Variants of a helical minibinder against a GCN5-related N-acetyltransferase

The starting design was a 67-residue minibinder that laid two helices across a loop-rich surface of its target, a GCN5-related N-acetyltransferase. All structures and binding effects described here were computed, and none was tested by experiment.

Target sequence: MLELRATAPDAPLAAALLAEYMAGRARSRPAEDGEYRSTRPAPGQFRPPHGRFLLAVEGGEPLGCAGVRRVVPGPEWRDDGFGGDRWFELKHLYTRPEARGRGVAQRLIDALADFAAEYGGDRLVLDTHDSLEAAARLYARNGFSPIPRFNGNTNANRWYGRRLDRRAPASEAPAG

Starting binder sequence: NAKEEFENWLDQLKEFQRQVSLAFERGGSGRIRPDDAEMLSDNLAELKEELAKVIEMAVIEALTGKP

Predicted starting complex, target first:
Amino acid sequence: MLELRATAPDAPLAAALLAEYMAGRARSRPAEDGEYRSTRPAPGQFRPPHGRFLLAVEGGEPLGCAGVRRVVPGPEWRDDGFGGDRWFELKHLYTRPEARGRGVAQRLIDALADFAAEYGGDRLVLDTHDSLEAAARLYARNGFSPIPRFNGNTNANRWYGRRLDRRAPASEAPAG
Amino acid sequence: NAKEEFENWLDQLKEFQRQVSLAFERGGSGRIRPDDAEMLSDNLAELKEELAKVIEMAVIEALTGKP
């Protein structure tokens, strides 16, 4: 049974998955784009209230990971653009090849979007590379649309965003 | 090793600087909105703690010859 587990991104299982992901990205990067620069997640950015990191596990086997972190809204925070006052950025979404087609990435996105909405997020943003075609299809079916560049990540050439519906707290019955 | 951890820390610092720059742009008039300032303050505290860990690792490596 697939289980999502909150963890630090530098915990052993999470770090191993991220190393696997980054090695694959470095290997597949076109030479004309230069060297792939990997930056490991800052653990404090992926800890409540400003972030969360999740590991997807089944039978003790790590199958994937992802995190969200608060970021300062990019220039598109204005009313006539993408907007939003509290952005969370989806980062480090990775599923192992043997776990593809099992809904792991979808589970991770749903849980992290829920976290972001619970913590006051009204936008979820990400960056990616157009060579990652399966990721682009996943984002599109999850309501992400192209937005202007909002960061300086040189590994990315595509930026996406979507709205979040803020949730009422789970115990919203009249508190008194 | 400590050198690799320091390079990673520098990349995180560069991202923090970009976030601060965006915060000033969004606040206007040399200001940062309180909501952004709260998040950035927590991020800065974490960066300081991470640097301390990197330096400690470097000192241990220098004294023992091991990572």

Binder residues Gln19, Leu22 and Ala23 in the first helix and Asp36, Met39 and Leu40 in the second gathered around target Val72. Beyond this patch, acidic binder side chains paired with target Arg37, Arg40, Arg47, Arg69, Arg70 and Arg86. Each candidate carried changes to the binder and was compared with the reference, the best design up to that point.

The first candidate combined Glu5Tyr and Met39Asn. Glu5 had formed a salt bridge with target Arg40, while Met39 had rested against target His50, Arg70, Val71 and Val72. The result was predicted to be a far poorer binder than the reference. It could not be placed reliably on the target, so any reason is tentative: losing a charge pair, putting a polar amide in a packed site, or both may have hurt.

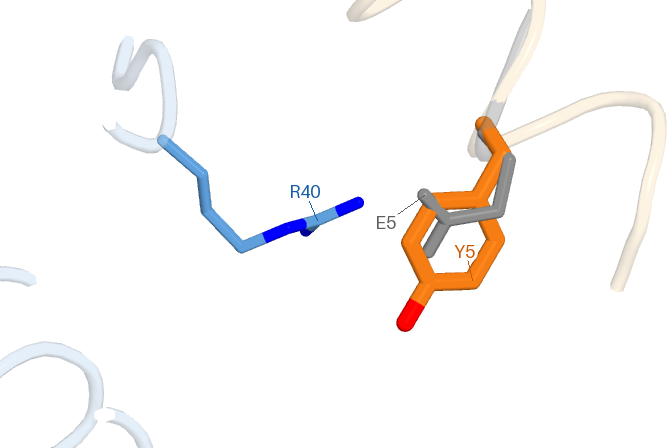
Glu5Tyr, overlaid on the earlier design's pose beside target Arg40, with the old side chain gray, the new one orange and the target blue. Each close-up shows one of several predicted models, with close polar atoms joined by dashes; the discussion ignores those that don't recur across predictions.

Asp36Trp enlarged a second-helix residue that lay against target Val72. Relative to the reference, it made an equivalent binder in the prediction. The tryptophan reached target Val72 and Pro73 and hydrogen-bonded to the backbone of target Asp85, but these added contacts brought no evident benefit.

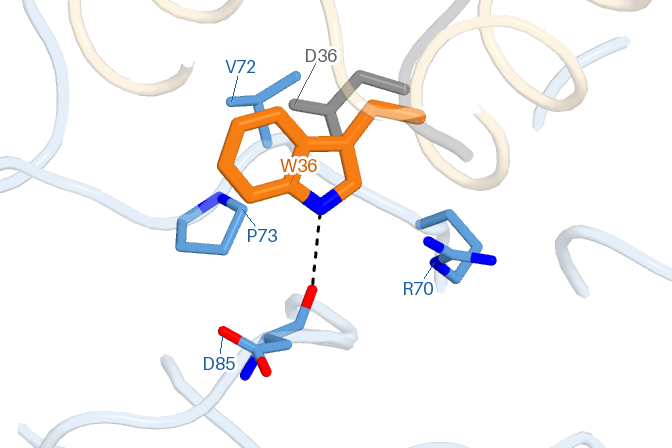
Asp36Trp with target Arg70, Val72, Pro73 and Asp85.

Glu46Leu replaced a second-helix glutamate that touched target Gly44 and paired with target Arg47. It produced about the same modeled binding. Leucine kept the glycine contact and lost the salt bridge, suggesting that this charge pair contributed little.

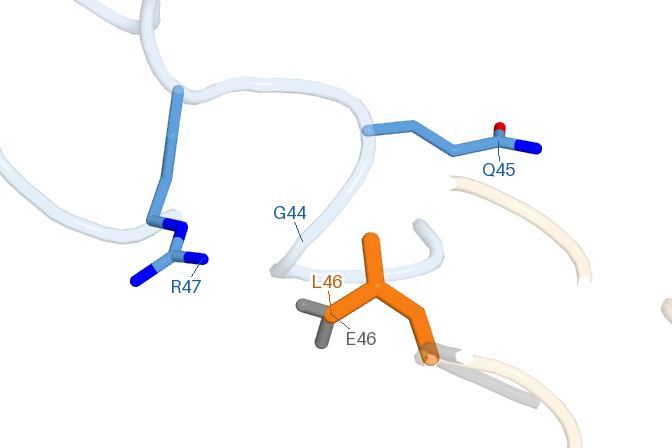
Glu46Leu with target Gly44, Gln45 and Arg47.

Asp11Leu and Asp42Thr came together. Asp11 had paired with target Arg37 and hydrogen-bonded to target Thr39, and Asp42 had hydrogen-bonded to target His50. Predicted affinity stayed level. Leu11 only grazed target Ser38 and Thr39, while Thr42 still leaned on the histidine, so the lost polar bonds appeared dispensable.

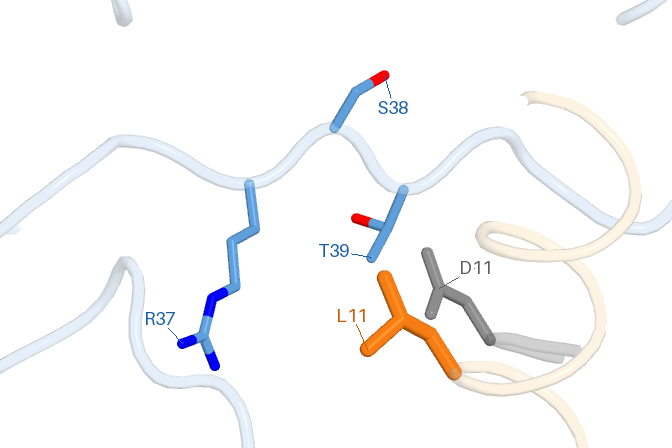
Asp11Leu with target Arg37, Ser38 and Thr39.

Met39Leu altered the second-helix side chain nestled among target His50, Arg70, Val71 and Val72. This candidate was predicted to bind better and became the reference. Leucine kept those contacts except the one with Val72. Shorter and less flexible than methionine, it may have filled the site while giving up less freedom of movement.

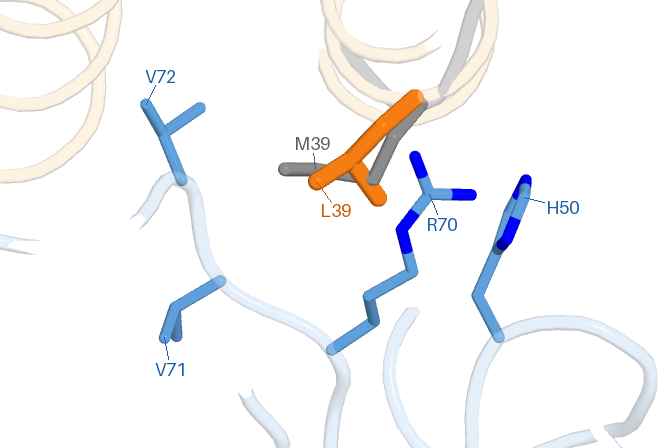
Met39Leu with target His50, Arg70, Val71 and Val72.

Gln12Asn shortened a first-helix amide that hydrogen-bonded to the backbone of target Arg40 and touched target Ala42. Computed affinity was essentially unchanged. Asparagine only skimmed target Thr39, Arg40 and Ala42, which implied that glutamine's closer contacts were worth little here.

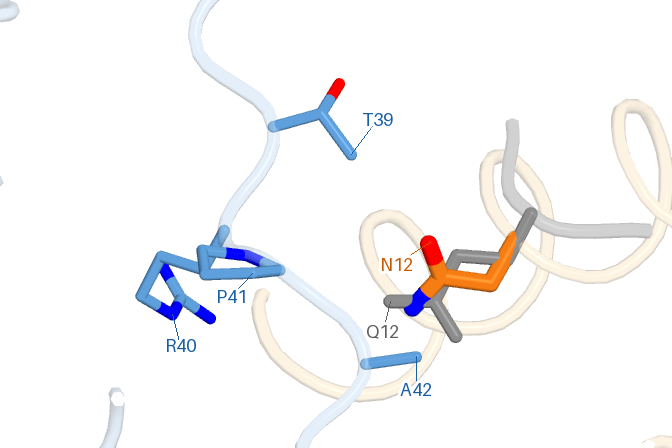
Gln12Asn with target Thr39, Arg40, Pro41 and Ala42.

Glu15Asp shortened a first-helix acid that, in the current reference, merely brushed target Arg69, Asn151 and Gly152. The candidate was predicted to be a better binder, and Asp15 was carried forward with Leu39. Aspartate formed a salt bridge with target Arg69, probably because the shorter chain held the same charge in a more suitable place.

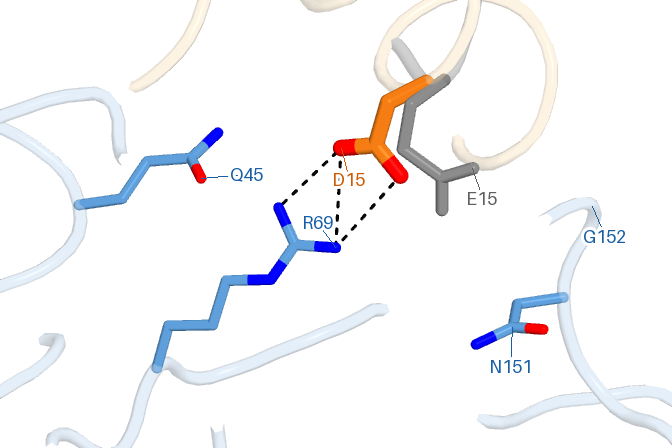
Glu15Asp with target Gln45, Arg69, Asn151 and Gly152.

Glu4Lys was paired with Leu39Phe. Glu4 had been at the edge of target Arg40, and Leu39 had sat against target His50, Arg70 and Val71. Together the changes made a poorer binder in the prediction. Lys4 put a positive charge near target Arg40, and Phe39 added contact with target Val72 while binder Gln19 lost its packing there. Repulsion, crowding or both could have been responsible.

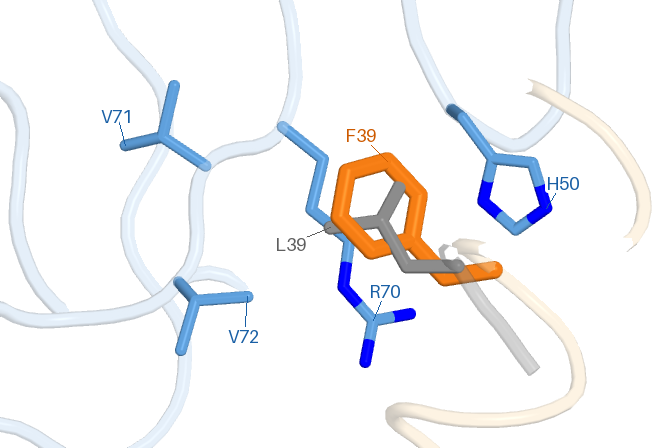
Leu39Phe with target His50, Arg70, Val71 and Val72.

Gln12Asn was tried again, now alongside Asp15, where the glutamine still engaged target Ala42 and the backbone of target Arg40. It produced modeled binding equivalent to the reference. Asparagine again made only glancing contact with that loop, apparently at little cost.

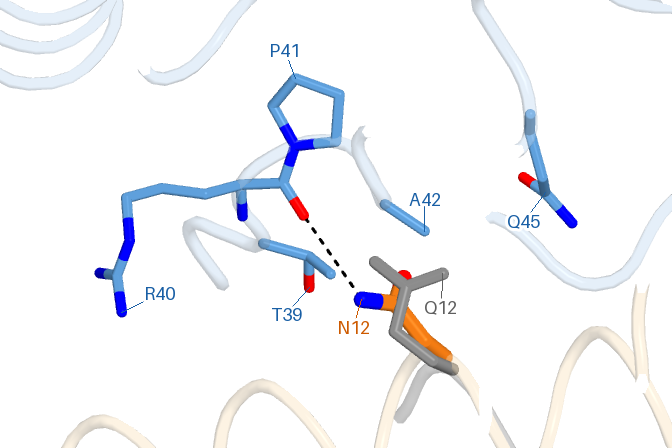
Gln12Asn with target Thr39, Arg40, Pro41, Ala42 and Gln45.

Asp15Glu and Gln19Ile both fell in the first helix. Asp15 had paired with target Arg69, while Gln19 had lain across target Val71 and Val72 and hydrogen-bonded to the latter's backbone. The loss in predicted affinity was large. Glu15 hardly met the arginine, and Ile19 touched Val72 but had no side-chain group to make the hydrogen bond. The earlier comparison at position 15 implicated glutamate, though isoleucine's share could not be separated.

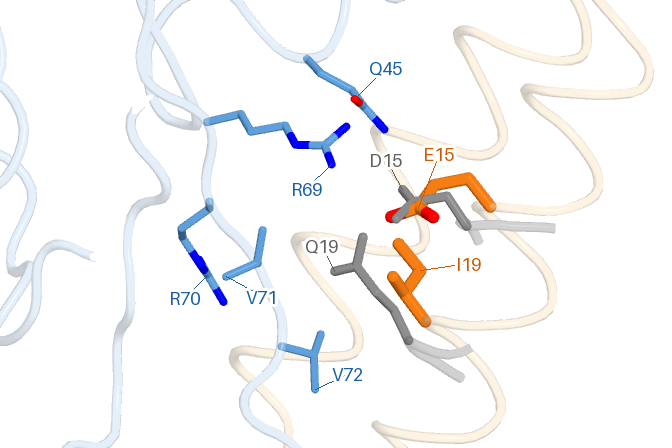
Gln19Ile and Asp15Glu with target Gln45, Arg69, Arg70, Val71 and Val72.

Ser41Arg changed a second-helix residue with no lasting target contact. It was expected to bind about as well as the reference. Arginine found no steady partner either, presumably because this position faced away from the interface.

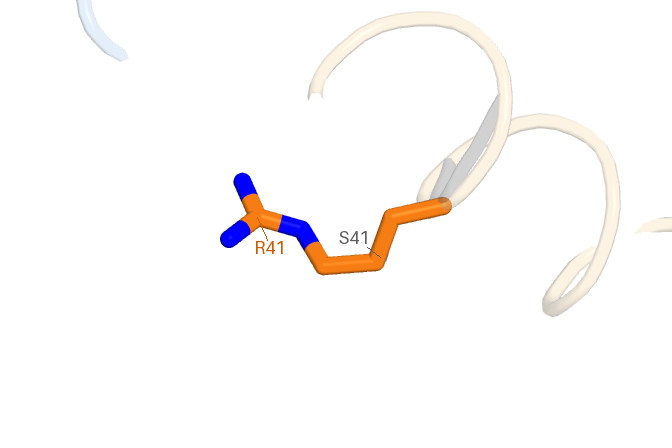
Ser41Arg, with no target residue near enough to be drawn.

Arg18Glu reversed the charge of a first-helix residue that hydrogen-bonded to the backbone of target Phe150 and touched target Asn151. Computed affinity was about unchanged. Glutamate bonded to the backbone of target Gly152 instead, perhaps an even trade.

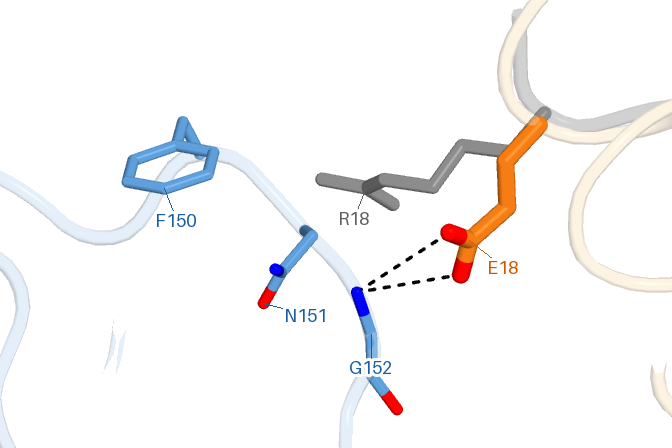
Arg18Glu with target Phe150, Asn151 and Gly152.

Leu39Pro replaced the leucine seated against target His50, Arg70 and Val71. The candidate was predicted to be a poorer binder than the reference. Proline touched only Arg70, and binder Asp42 lost its packing against target His50. Proline probably underfilled the site and, lacking a backbone amide hydrogen, may also have disturbed the helix.

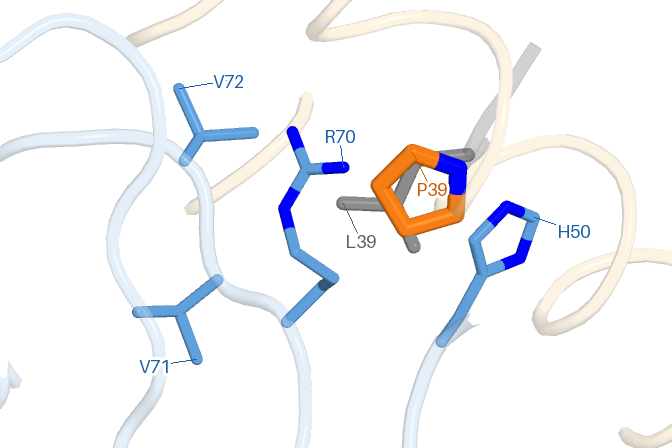
Leu39Pro with target His50, Arg70, Val71 and Val72.

Ala23Met came with Leu39Met. Ala23 had touched target Val72, and Leu39 had occupied its site by target His50, Arg70 and Val71. The pair made a far poorer binder in the prediction. Met23 still met Val72, but Met39 lost Val71, and binder Arg26 left target Pro73 and Trp77. Methionine had already trailed leucine at position 39, and extra bulk at 23 may have compounded the loss.

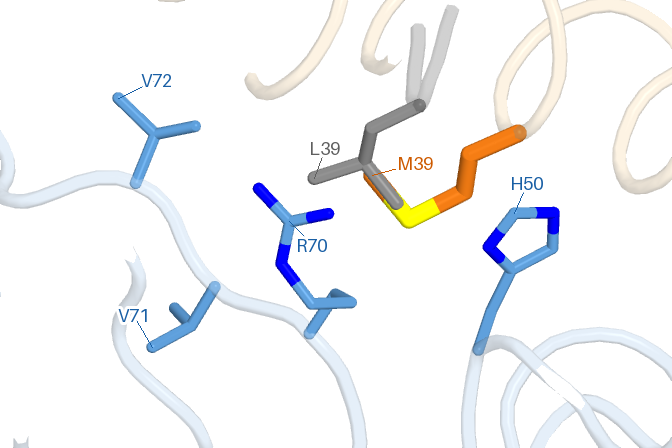
Leu39Met with target His50, Arg70, Val71 and Val72.

Gln12Asn was next combined with Glu46Gly. Gln12 had engaged target Arg40 and Ala42, and Glu46 had engaged target Gly44 and Arg47. The pair produced tighter modeled binding, and both changes entered the reference. This time Asn12 kept the glutamine's contacts. Gly46 made little contact, but binder Glu49 now paired with target Arg47, binder Glu50 touched target Ala42, and binder Asn8 touched target Thr39. Since Gln12Asn alone had been neutral, removing the side chain at 46 may have let this target loop settle closer, although Glu46Gly was never tried alone.

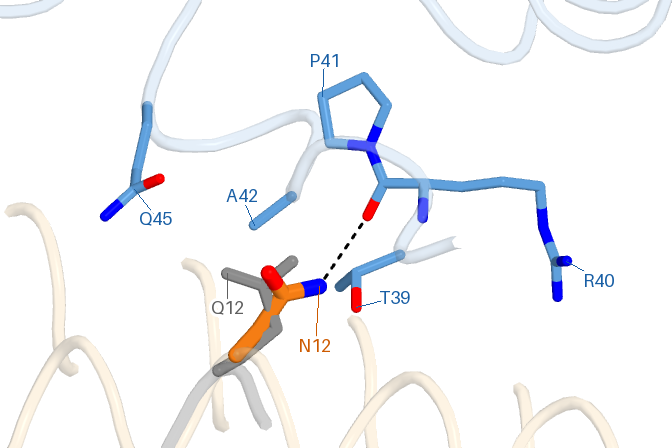
Gln12Asn beside target Thr39, Arg40, Pro41, Ala42 and Gln45.

Glu50Ile replaced a second-helix residue that lay against target Ala42 and Pro43 and hydrogen-bonded to the backbone of target Gly44. Predicted affinity held level. Isoleucine retained only Ala42, and binder Glu49 lost its salt bridge to target Arg47. The contacts did not explain why this cost so little.

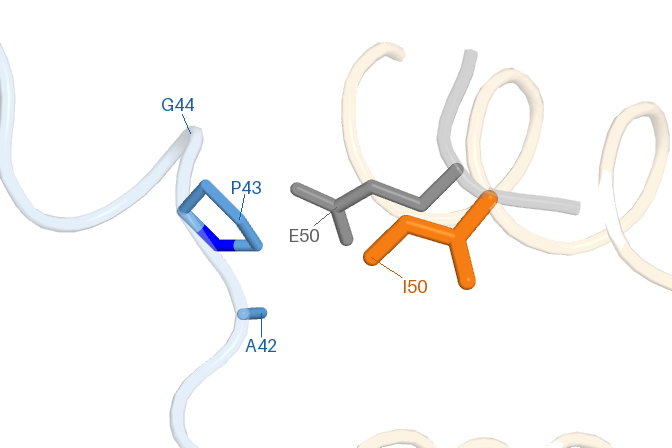
Glu50Ile with target Ala42, Pro43 and Gly44.

Asp11Met removed the first-helix acid that bonded to target Arg37 and Thr39. Versus the reference, it was expected to bind about equally well. Methionine simply rested on the threonine, again suggesting that charge was unnecessary at this position.

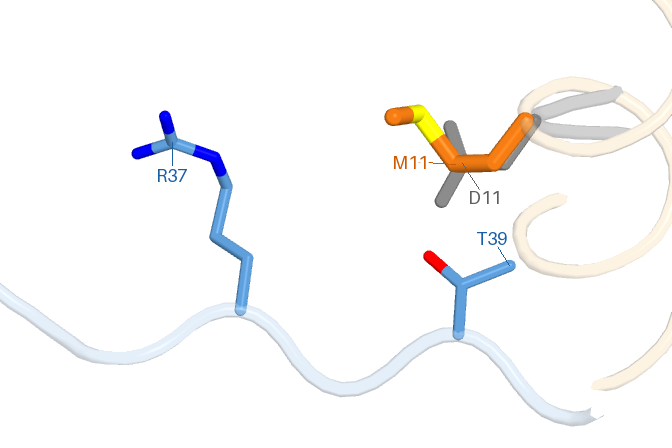
Asp11Met with target Arg37 and Thr39.

Glu4Asp and Asp11Asn changed, respectively, the residue bordering target Arg40 and the one bonded to target Arg37 and Thr39. Computed affinity was essentially unchanged. Asp4 had no lasting contact, and Asn11 lost the salt bridge but kept its packing and hydrogen bond with the threonine. Both positions seemed peripheral.

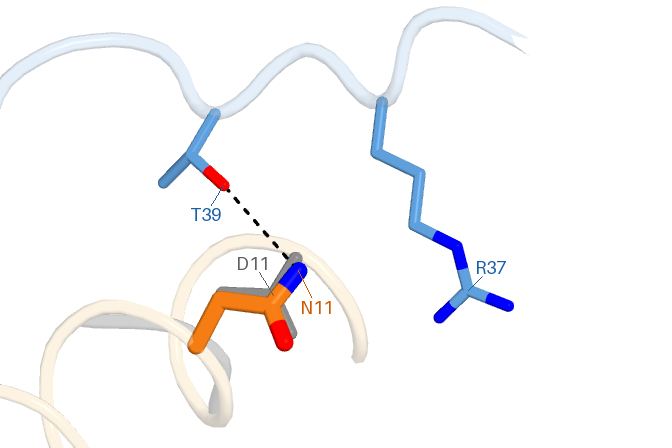
Asp11Asn with target Arg37 and Thr39.

The best design overall carried Gln12Asn, Glu15Asp, Met39Leu and Glu46Gly. It was predicted to bind far better than the starting design, and its interface was modeled with confidence.

Final binder sequence: NAKEEFENWLDNLKDFQRQVSLAFERGGSGRIRPDDAELLSDNLAGLKEELAKVIEMAVIEALTGKP

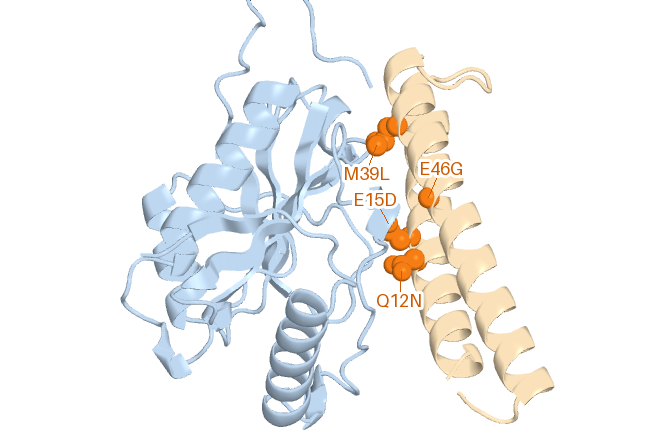
The whole final complex, with the target pale blue, the binder pale orange and side chains that differ from the start as orange spheres.

Against this target, the predictions favored a close fit along the stretch from Arg69 to Val72. The clearest preferences in the binder were a compact hydrophobic leucine at 39, against target His50, Arg70 and Val71, and a short acid at 15, paired with target Arg69. Asparagine at 12 together with glycine at 46 suited the target segment from Arg40 to Arg47. The best design also kept a hydrogen-bonding glutamine at 19 and a small alanine at 23 beside target Val72, although both were varied only alongside other changes.

The predictions disfavored proline or methionine at binder position 39 and glutamate at 15. Asparagine or phenylalanine at 39, isoleucine at 19, methionine at 23, tyrosine at 5 and lysine at 4 appeared only in unfavorable pairs and warrant caution. Binder positions 11, 18, 36, 41, 42 and 50 tolerated the replacements tried, so side-chain length and shape at the center appeared to matter more than extra contacts around the rim.